Q: The target is a MIP18 family-like domain-containing protein from Rubrobacter, possibly just one domain of it.

Its sequence is: MPGAEEVRDALREVLDPEYPISLVDLGLIRGVEVDGGVARIKLTYTCMGCPAMDMIQDDIRERLLRMEGIEEVDIEVVWDSWSRRDITPLGRKKLREVGVV

The starting design, a 94-residue minibinder, is: PPSPSVREAYEFLLEVMRELMEKARNMSEEEYFRQYREIFIMAYNMLAGFNLEELEELMELAKGDPRFVWMIRSILKYLRRKRRAEEEEEEEEN

Modelled complex:
């Protein structure tokens, strides 16, 4: 059965709809837990009321439900202010490669 | 060849993105992310009114620009998913 680290690794394959950078590298994943086939994801806001949030949640569910042993995905949107400081060094490298400052 | 409405949308987005890119060198990183977010929202709202064939035409027009390709591809993926779900609901009712 996959654990929290395997789920987090899978989320590195899920890319943001605005930039081709993983949700992990953009600092959007604030928590990952796995309990009895349920993956519990804490996701911070990228923007209020924009379609990107629906896109991100759909993509998370699609990716994680392909994992053997994952039967349900529970996404909690948390009130943690996202800022550019949350982007990982790899995420910043990829942003520079696609021409985002 | 793309329809007039697809061509107009492509030309508009190209102009807005080009203007952002010209200003980007003198812009803080935070301001750049904010303006890019606004362009993404604008693109979504424009493209949500297009059918899937029109979105495919737009993808072909944009394929030479990695940012446009990714943005439109993301929007197309989302809209296709929503429309397939709507089609399945209609078929079940009929």
């Amino acid at each position: 059965m996959p654990g929290a680290e395997e789920v987090r690794d899978a989320l590195r394959e899920v890319l943001d709809p605005e930039y081709p950078i993983s949700l992990v590298d953009l600092g959007l994943i604030r928590g990952v837990e796995v309990d009895g086939g349920v993956a519990r994801i804490k996701l911070t806001y990228t923007c209020m009321g924009c379609p990107a949030m629906d896109m991100i949640q759909d993509d998370i569910r699609e990716r994680l439900l392909r994992m053997e042993g994952i039967e349900e995905v529970d996404i909690e949107v948390v009130w943690d202010s996202w800022s550019r400081r949350d982007i990982t060094p790899l995420g910043r490298k990829k942003l520079r490669e696609v021409g985002v400052v | 060849p793309p329809s007039p409405s697809v061509r107009e949308a492509y030309e508009f987005l190209l102009e807005v993105m080009r203007e952002l890119m010209e200003k980007a060198r003198n812009m803080s990183e935070e301001e750049y992310f904010r303006q890019y977010r606004e362009i993404f929202i604008m693109a979504y709202n424009m493209l949500a009114g297009f059918n899937l064939e029109e979105l495919e035409e737009l993808m072909e027009l944009a394929k030479g620009d990695p940012r446009f390709v990714w943005m439109i591809r993301s929007i197309l993926k989302y809209l296709r998913r929503k429309r397939r779900a709507e089609e399945e609901e209609e078929e079940e009712e009929n």

What is the binding site like?

A: The site combines an acidic loop, target L15 to P20, with a largely nonpolar patch around P51 and M55 and an acidic helix carrying D58, D59 and E62. Target R84, R92 and the hydrophobic tail ending in V100 and V101 complete it. The binder presents mainly its second and fourth helices. All structures and binding effects here are computed, and none is measured.

Q: What does E29R+F40M do to the starting design?

A: It is predicted to destabilize the complex greatly, leaving no reliable pose. On helix 2, binder E29 forms salt bridges with target R84 and R92, while F40 rests against target P17, E18 and M55. Arginine probably repels those basic partners, and methionine gives up a broad aromatic face.

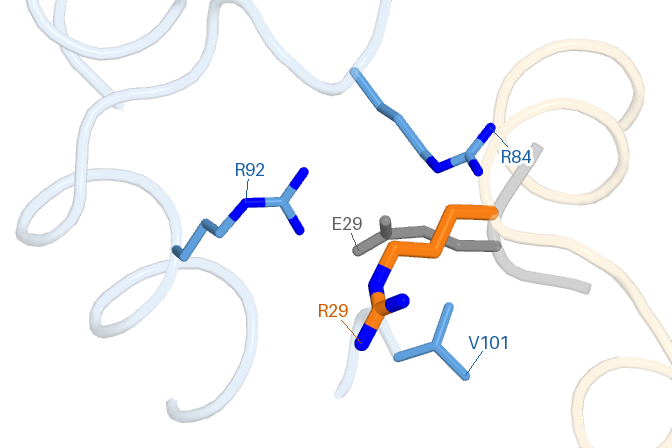
E29R, overlaid on the earlier pose near target R84, R92 and V101, with the old side chain gray, the new one orange and target residues blue. In every panel, a dashed line is a polar contact in that particular model; the text goes by what most predictions agree on, which may be fewer bonds.

Q: And M21V+E29P+Y44D?

A: This variant is expected to reduce affinity sharply, and its placement is uncertain. Binder M21, on helix 1, only grazes target G99. Proline, however, removes the E29 salt bridges and may distort helix 2, while aspartate puts a charge where binder Y44 covers nonpolar target P51 and M55.

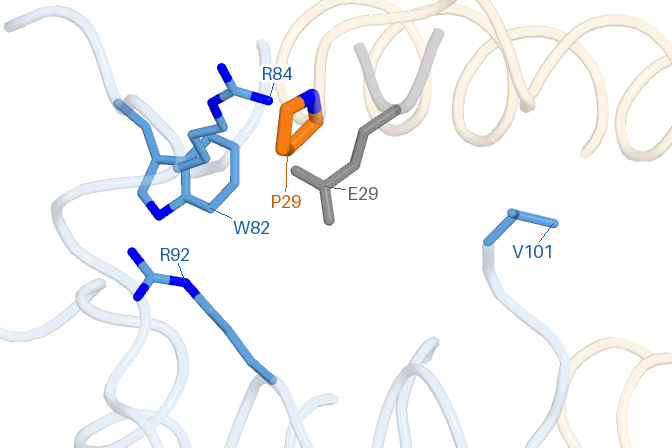
E29P beside target W82, R84, R92 and V101.

Q: How does F33L+F40M+K77R fare?

A: It underperforms badly in silico, with no dependable binding mode. Binder F33 nestles among target Y19, R84, L95 and V100, and K77, on helix 4, pairs with target D59 and E62. Arginine keeps that charge, so losing the F33 and F40 rings seems the likelier cause.

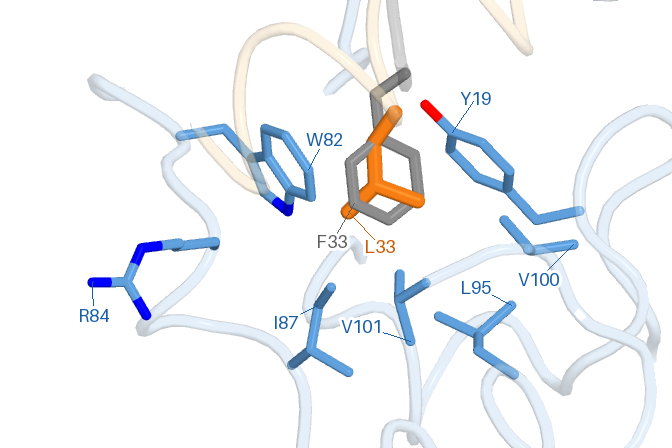
F33L among target Y19, R84, L95 and V100.

Q: What about R37Q+Y44S?

A: It is predicted to weaken binding greatly, and no clear pose emerges. Binder R37, on helix 2, makes a salt bridge to target E18 and a hydrogen bond to the target T46 backbone. Glutamine lacks the charge, and serine is probably too short to replace tyrosine against target P51 and M55.

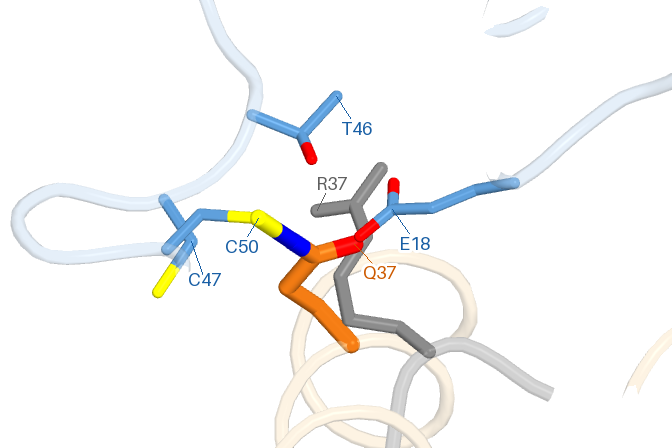
R37Q near target E18, T46, C47 and C50.

Q: What happens with W70K+R81A?

A: A large reduction in affinity is expected, without a trustworthy pose. On helix 4, binder W70 lies against target L15, Y19 and P20 and hydrogen-bonds to that loop's backbone, while R81 pairs with target D58, D59 and E62. Flexible lysine may fit the loop poorly, and alanine offers the acids no charge.

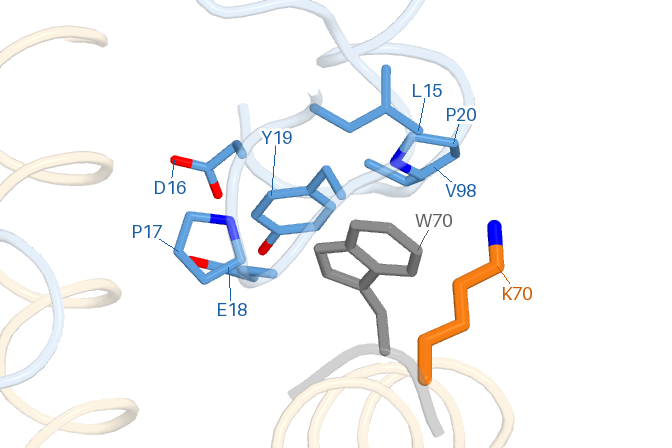
W70K at the target loop from L15 to P20.

Q: And E29Y+I41V+R81I?

A: The combination is predicted to destabilize the complex severely, and the binder cannot be placed with confidence. Neutral side chains forfeit the salt bridges of binder E29 and R81, which plausibly matters most. Valine also shortens binder I41, which touches target C50 from helix 2.

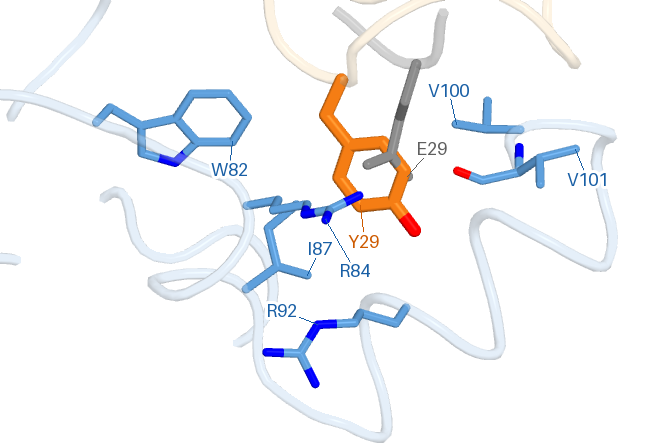
E29Y near target R84, R92 and V101.

Q: How does Y32F+Y36N+Y78H compare?

A: It underperforms by a wide margin in silico, with its pose unresolved. In the starting design, binder Y32 touches target V100, and Y36 contacts target E18 and Y19, both from helix 2. Binder Y78, on helix 4, hydrogen-bonds to target D54 and leans on target M55. With these tyrosines changed together, none can be singled out.

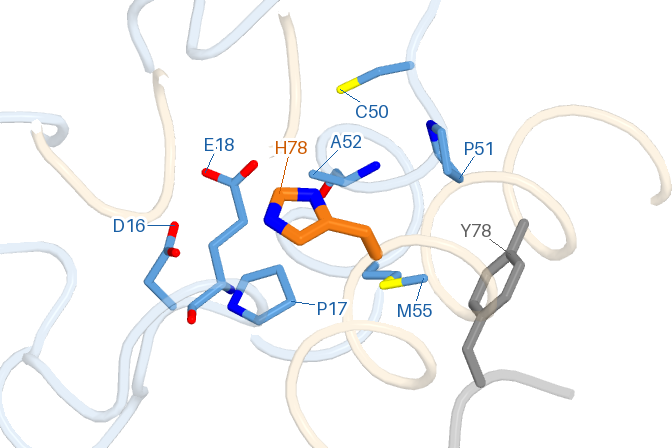
Y78H, overlaid on the earlier pose, with target P17, P51 and M55.

Q: What does R37H+Y44I do?

A: It is predicted to weaken binding. Binder H37 hydrogen-bonds to target E18 but loses the salt bridge and the bond to target T46. Binder I44 keeps target P51 but no longer reaches M55. Both replacements appear too short to do the whole job, despite some new contacts elsewhere.

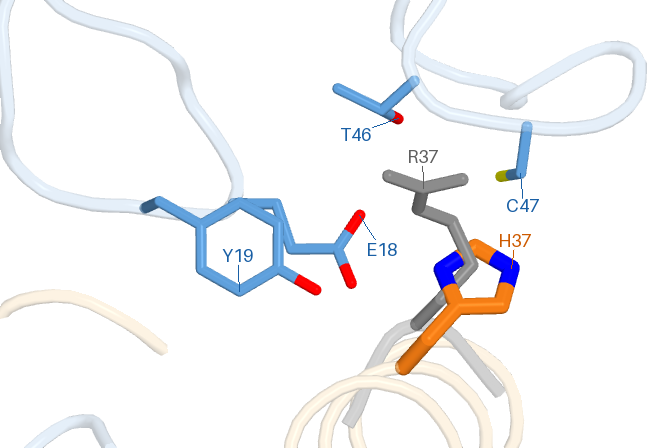
R37H beside target E18, Y19, T46 and C47.

Q: And R37A+S74R?

A: This pair is expected to reduce affinity greatly and yields no convincing pose. Alanine removes the salt bridge to target E18. Binder S74, on helix 4, sits against target P17 and hydrogen-bonds to its backbone, so a long arginine may crowd the loop.

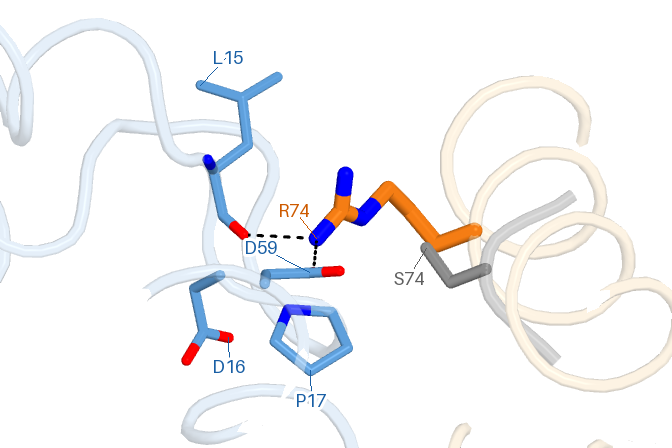
S74R near target L15, D16, P17 and D59.

Q: What comes of I41L+Y78M?

A: Binding is predicted to weaken markedly, with no settled arrangement. Leucine reshapes the side chain facing target C50, and methionine removes the ring and hydroxyl facing target D54 and M55. Both are hydrophobic, which suggests that nonpolar character alone is not enough at one or both positions.

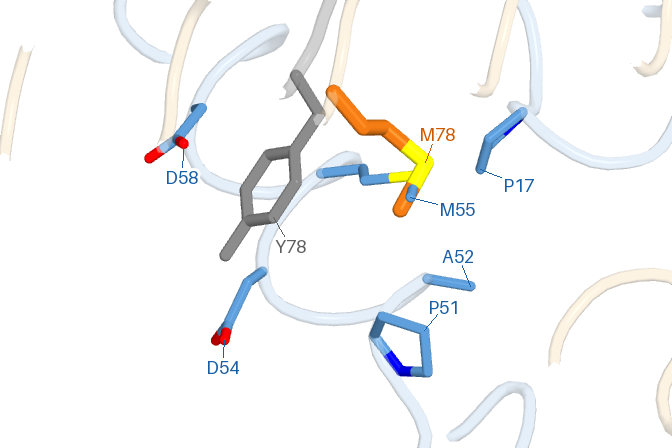
Y78M, overlaid on the earlier pose, near target D54, M55 and D58.

Q: What about E30D+Y36N+I41T?

A: It is predicted to stabilize the complex and becomes the working design. On helix 2, binder E30 only brushes target R84, whereas the shorter D30 hydrogen-bonds to its backbone and touches target S83. Binder N36 largely withdraws from target E18 and Y19, and T41 meets target P51 instead of C50. Binder R37 gains a salt bridge to target D16 but loses its bond to the target T46 backbone, and binder Y32 bonds to the target V100 backbone. Smaller side chains may let the helix settle differently, though the credit cannot be divided.

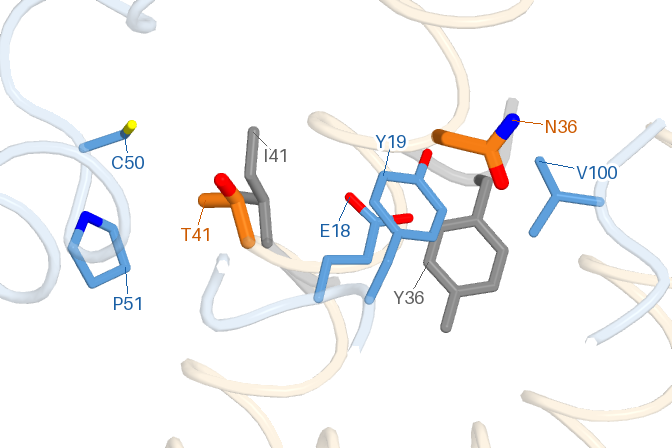
Y36N+I41T with target E18, Y19, C50, P51 and V100.

Q: How does Y32F+F40W fare on that working design?

A: It underperforms heavily in silico. Binder F32 still touches target V100 but, lacking a hydroxyl, loses the backbone hydrogen bond. Binder W40 bonds to the target P17 backbone yet leaves M55. Salt bridges from binder R37 to target E18 and from binder K77 to target E62 also disappear, perhaps because the larger ring shifts the fit.

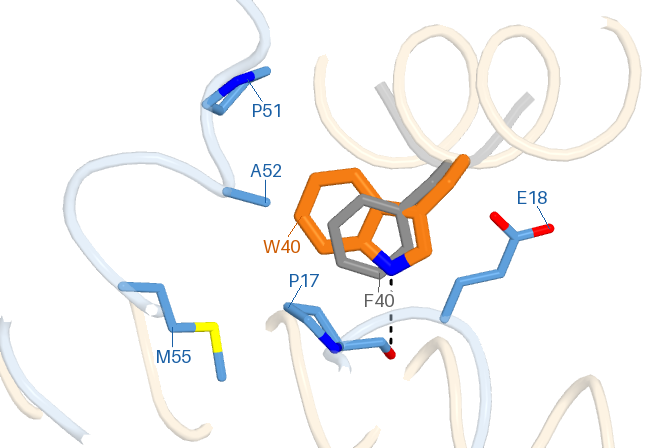
F40W among target P17, E18, P51, A52 and M55.

Q: And E29G+D30Y?

A: It is predicted to destabilize the complex greatly, and no pose is credible. The binder loses the acids that engage target R84, along with the salt bridge to target R92. Glycine may also loosen helix 2, and tyrosine may be too bulky to replace aspartate.

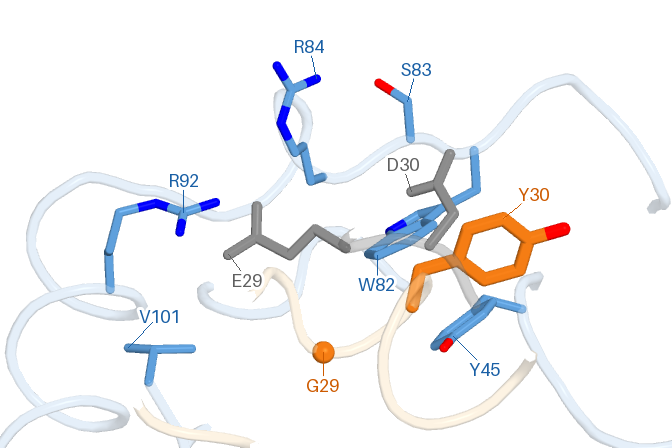
E29G+D30Y, overlaid on the earlier pose, near target S83, R84 and R92.

Q: What does Y44R+R81P do?

A: It is expected to reduce affinity steeply, leaving the binding mode undefined. Arginine brings charge to nonpolar target P51 and M55. Proline removes the salt bridges to target D58, D59 and E62 and probably disturbs helix 4.

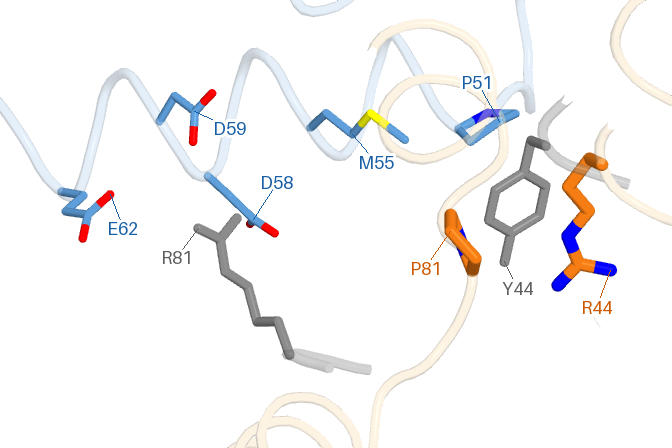
Y44R+R81P, overlaid on the earlier pose, with target P51, M55, D58, D59 and E62.

Q: And M21R+W70H?

A: This variant is predicted to strengthen binding and is carried forward. Where methionine merely skims target G99, binder R21 hydrogen-bonds to its backbone. Binder H70 keeps tryptophan's packing on the target loop and its backbone bonds to target D16 and Y19, though not to P17. A smaller ring able to hydrogen-bond seems sufficient, but either substitution could supply the gain.

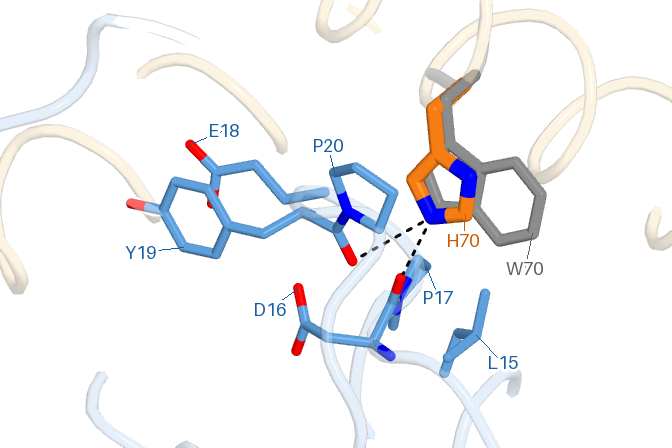
W70H against target L15, D16, P17, E18, Y19 and P20.

Q: How does F33V+K77R compare?

A: It underperforms the working design in silico. Binder V33 retains target Y19, W82 and L95 but loses phenylalanine's contacts with I87 and V100. Binder R77 pairs with target D59 but not E62, and binder E29 loses its salt bridge to target R92. An underfilled hydrophobic pocket or the lost charge pairing could be responsible.

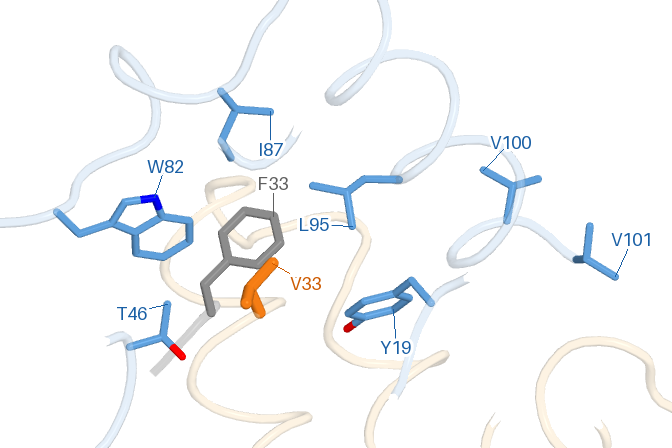
F33V among target Y19, W82, I87, L95 and V100.

Q: What happens with F40H+S74H?

A: Binding is predicted to weaken greatly. Binder H40 touches target Y19, abandoning phenylalanine's place against target P17, E18, A52 and M55. Binder H74 bonds to target D59 instead of the P17 backbone, and binder R37 slips off target C47 and A52. A more polar residue at 40 and a bulkier one at 74 may unseat the middle of the interface.

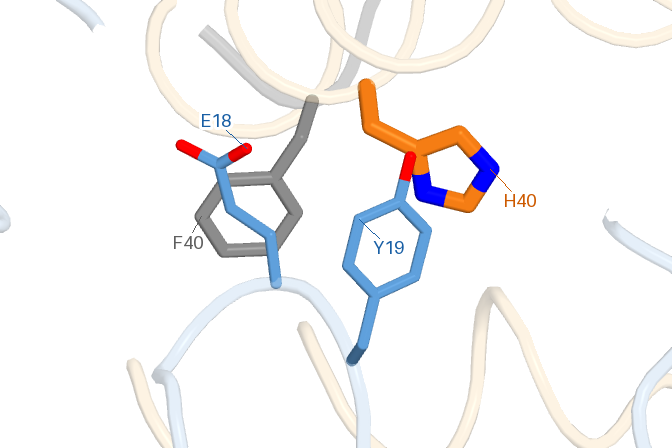
F40H near target E18 and Y19, with the old binder overlaid on the new pose.

Q: What about E15R+K77R?

A: It is expected to enhance affinity, and both substitutions enter the working design. Their own contacts do not explain why: binder position 15, on helix 1, has no lasting partner before or after, and R77 again keeps target D59 while losing E62. Elsewhere, binder F33 gains contact with target R84 and V101. Added positive charge might suit the acidic site. Since K77R is tolerated here, F33V looks the likelier liability in the earlier pair.

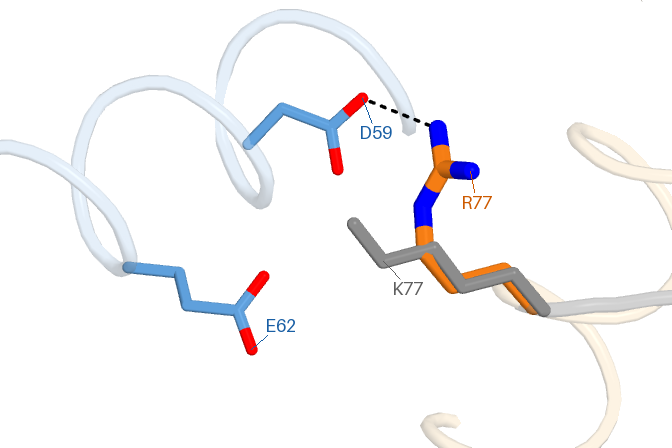
K77R beside target D59 and E62.

Q: And R37S+Y78F?

A: It is predicted to destabilize the complex. Binder S37 hydrogen-bonds to target E18 and touches C47, but gives up arginine's salt bridges with target D16 and E18. Binder F78 contacts target D54 and M55 just as Y78 does in the working design, so the loss probably stems mainly from position 37.

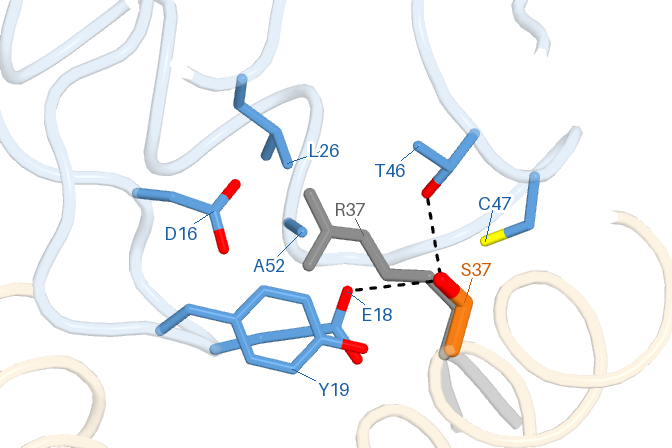
R37S near target D16, E18, T46, C47 and A52.

Q: Which design is best overall?

A: The working design carrying E15R+M21R+E30D+Y36N+I41T+W70H+K77R. It far outperforms the starting design in silico, and its interface is predicted with confidence.

Its sequence is: PPSPSVREAYEFLLRVMRELREKARNMSEDEYFRQNREIFTMAYNMLAGFNLEELEELMELAKGDPRFVHMIRSILRYLRRKRRAEEEEEEEEN

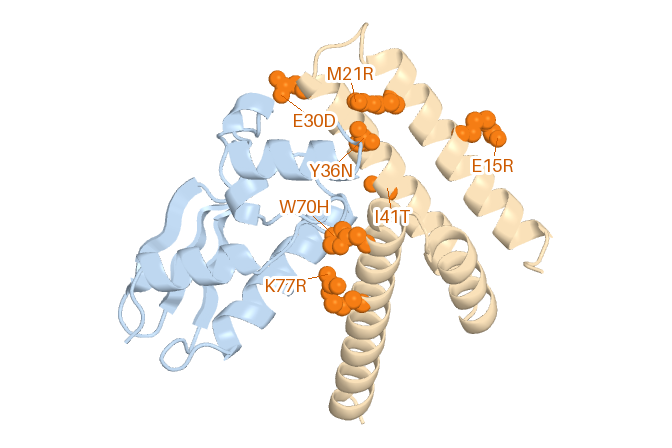
The final complex, with the target pale blue, the binder pale orange and side chains that differ from the start as orange spheres.

Q: What does this target want from a binder?

A: The predictions favor an aromatic center with matched charges around it, although each position's role is inferred from combined substitutions. On helix 2, binder F33 fills the pocket lined by target Y19, W82, I87 and L95, F40 spans target P17 to M55, and Y44 covers target P51 and M55. Binder Y78 adds a ring from helix 4. Acids at binder 29 and 30 suit the region of target R84 and R92, while arginine suits binder 37, facing target D16 and E18, and binder 77 and 81, facing the acidic helix.

Hydrogen bonds to the target backbone are also favored: binder R21 and Y32 hold the tail, while H70 and the small S74 hold the acidic loop. Compact polar residues are accommodated at binder 36 and 41.

The predictions disfavor removing or reversing the charges at binder 29, 37 and 81, replacing the rings at 33, 40 and 44, adding bulk at 74, and putting proline or glycine into the contacting helices.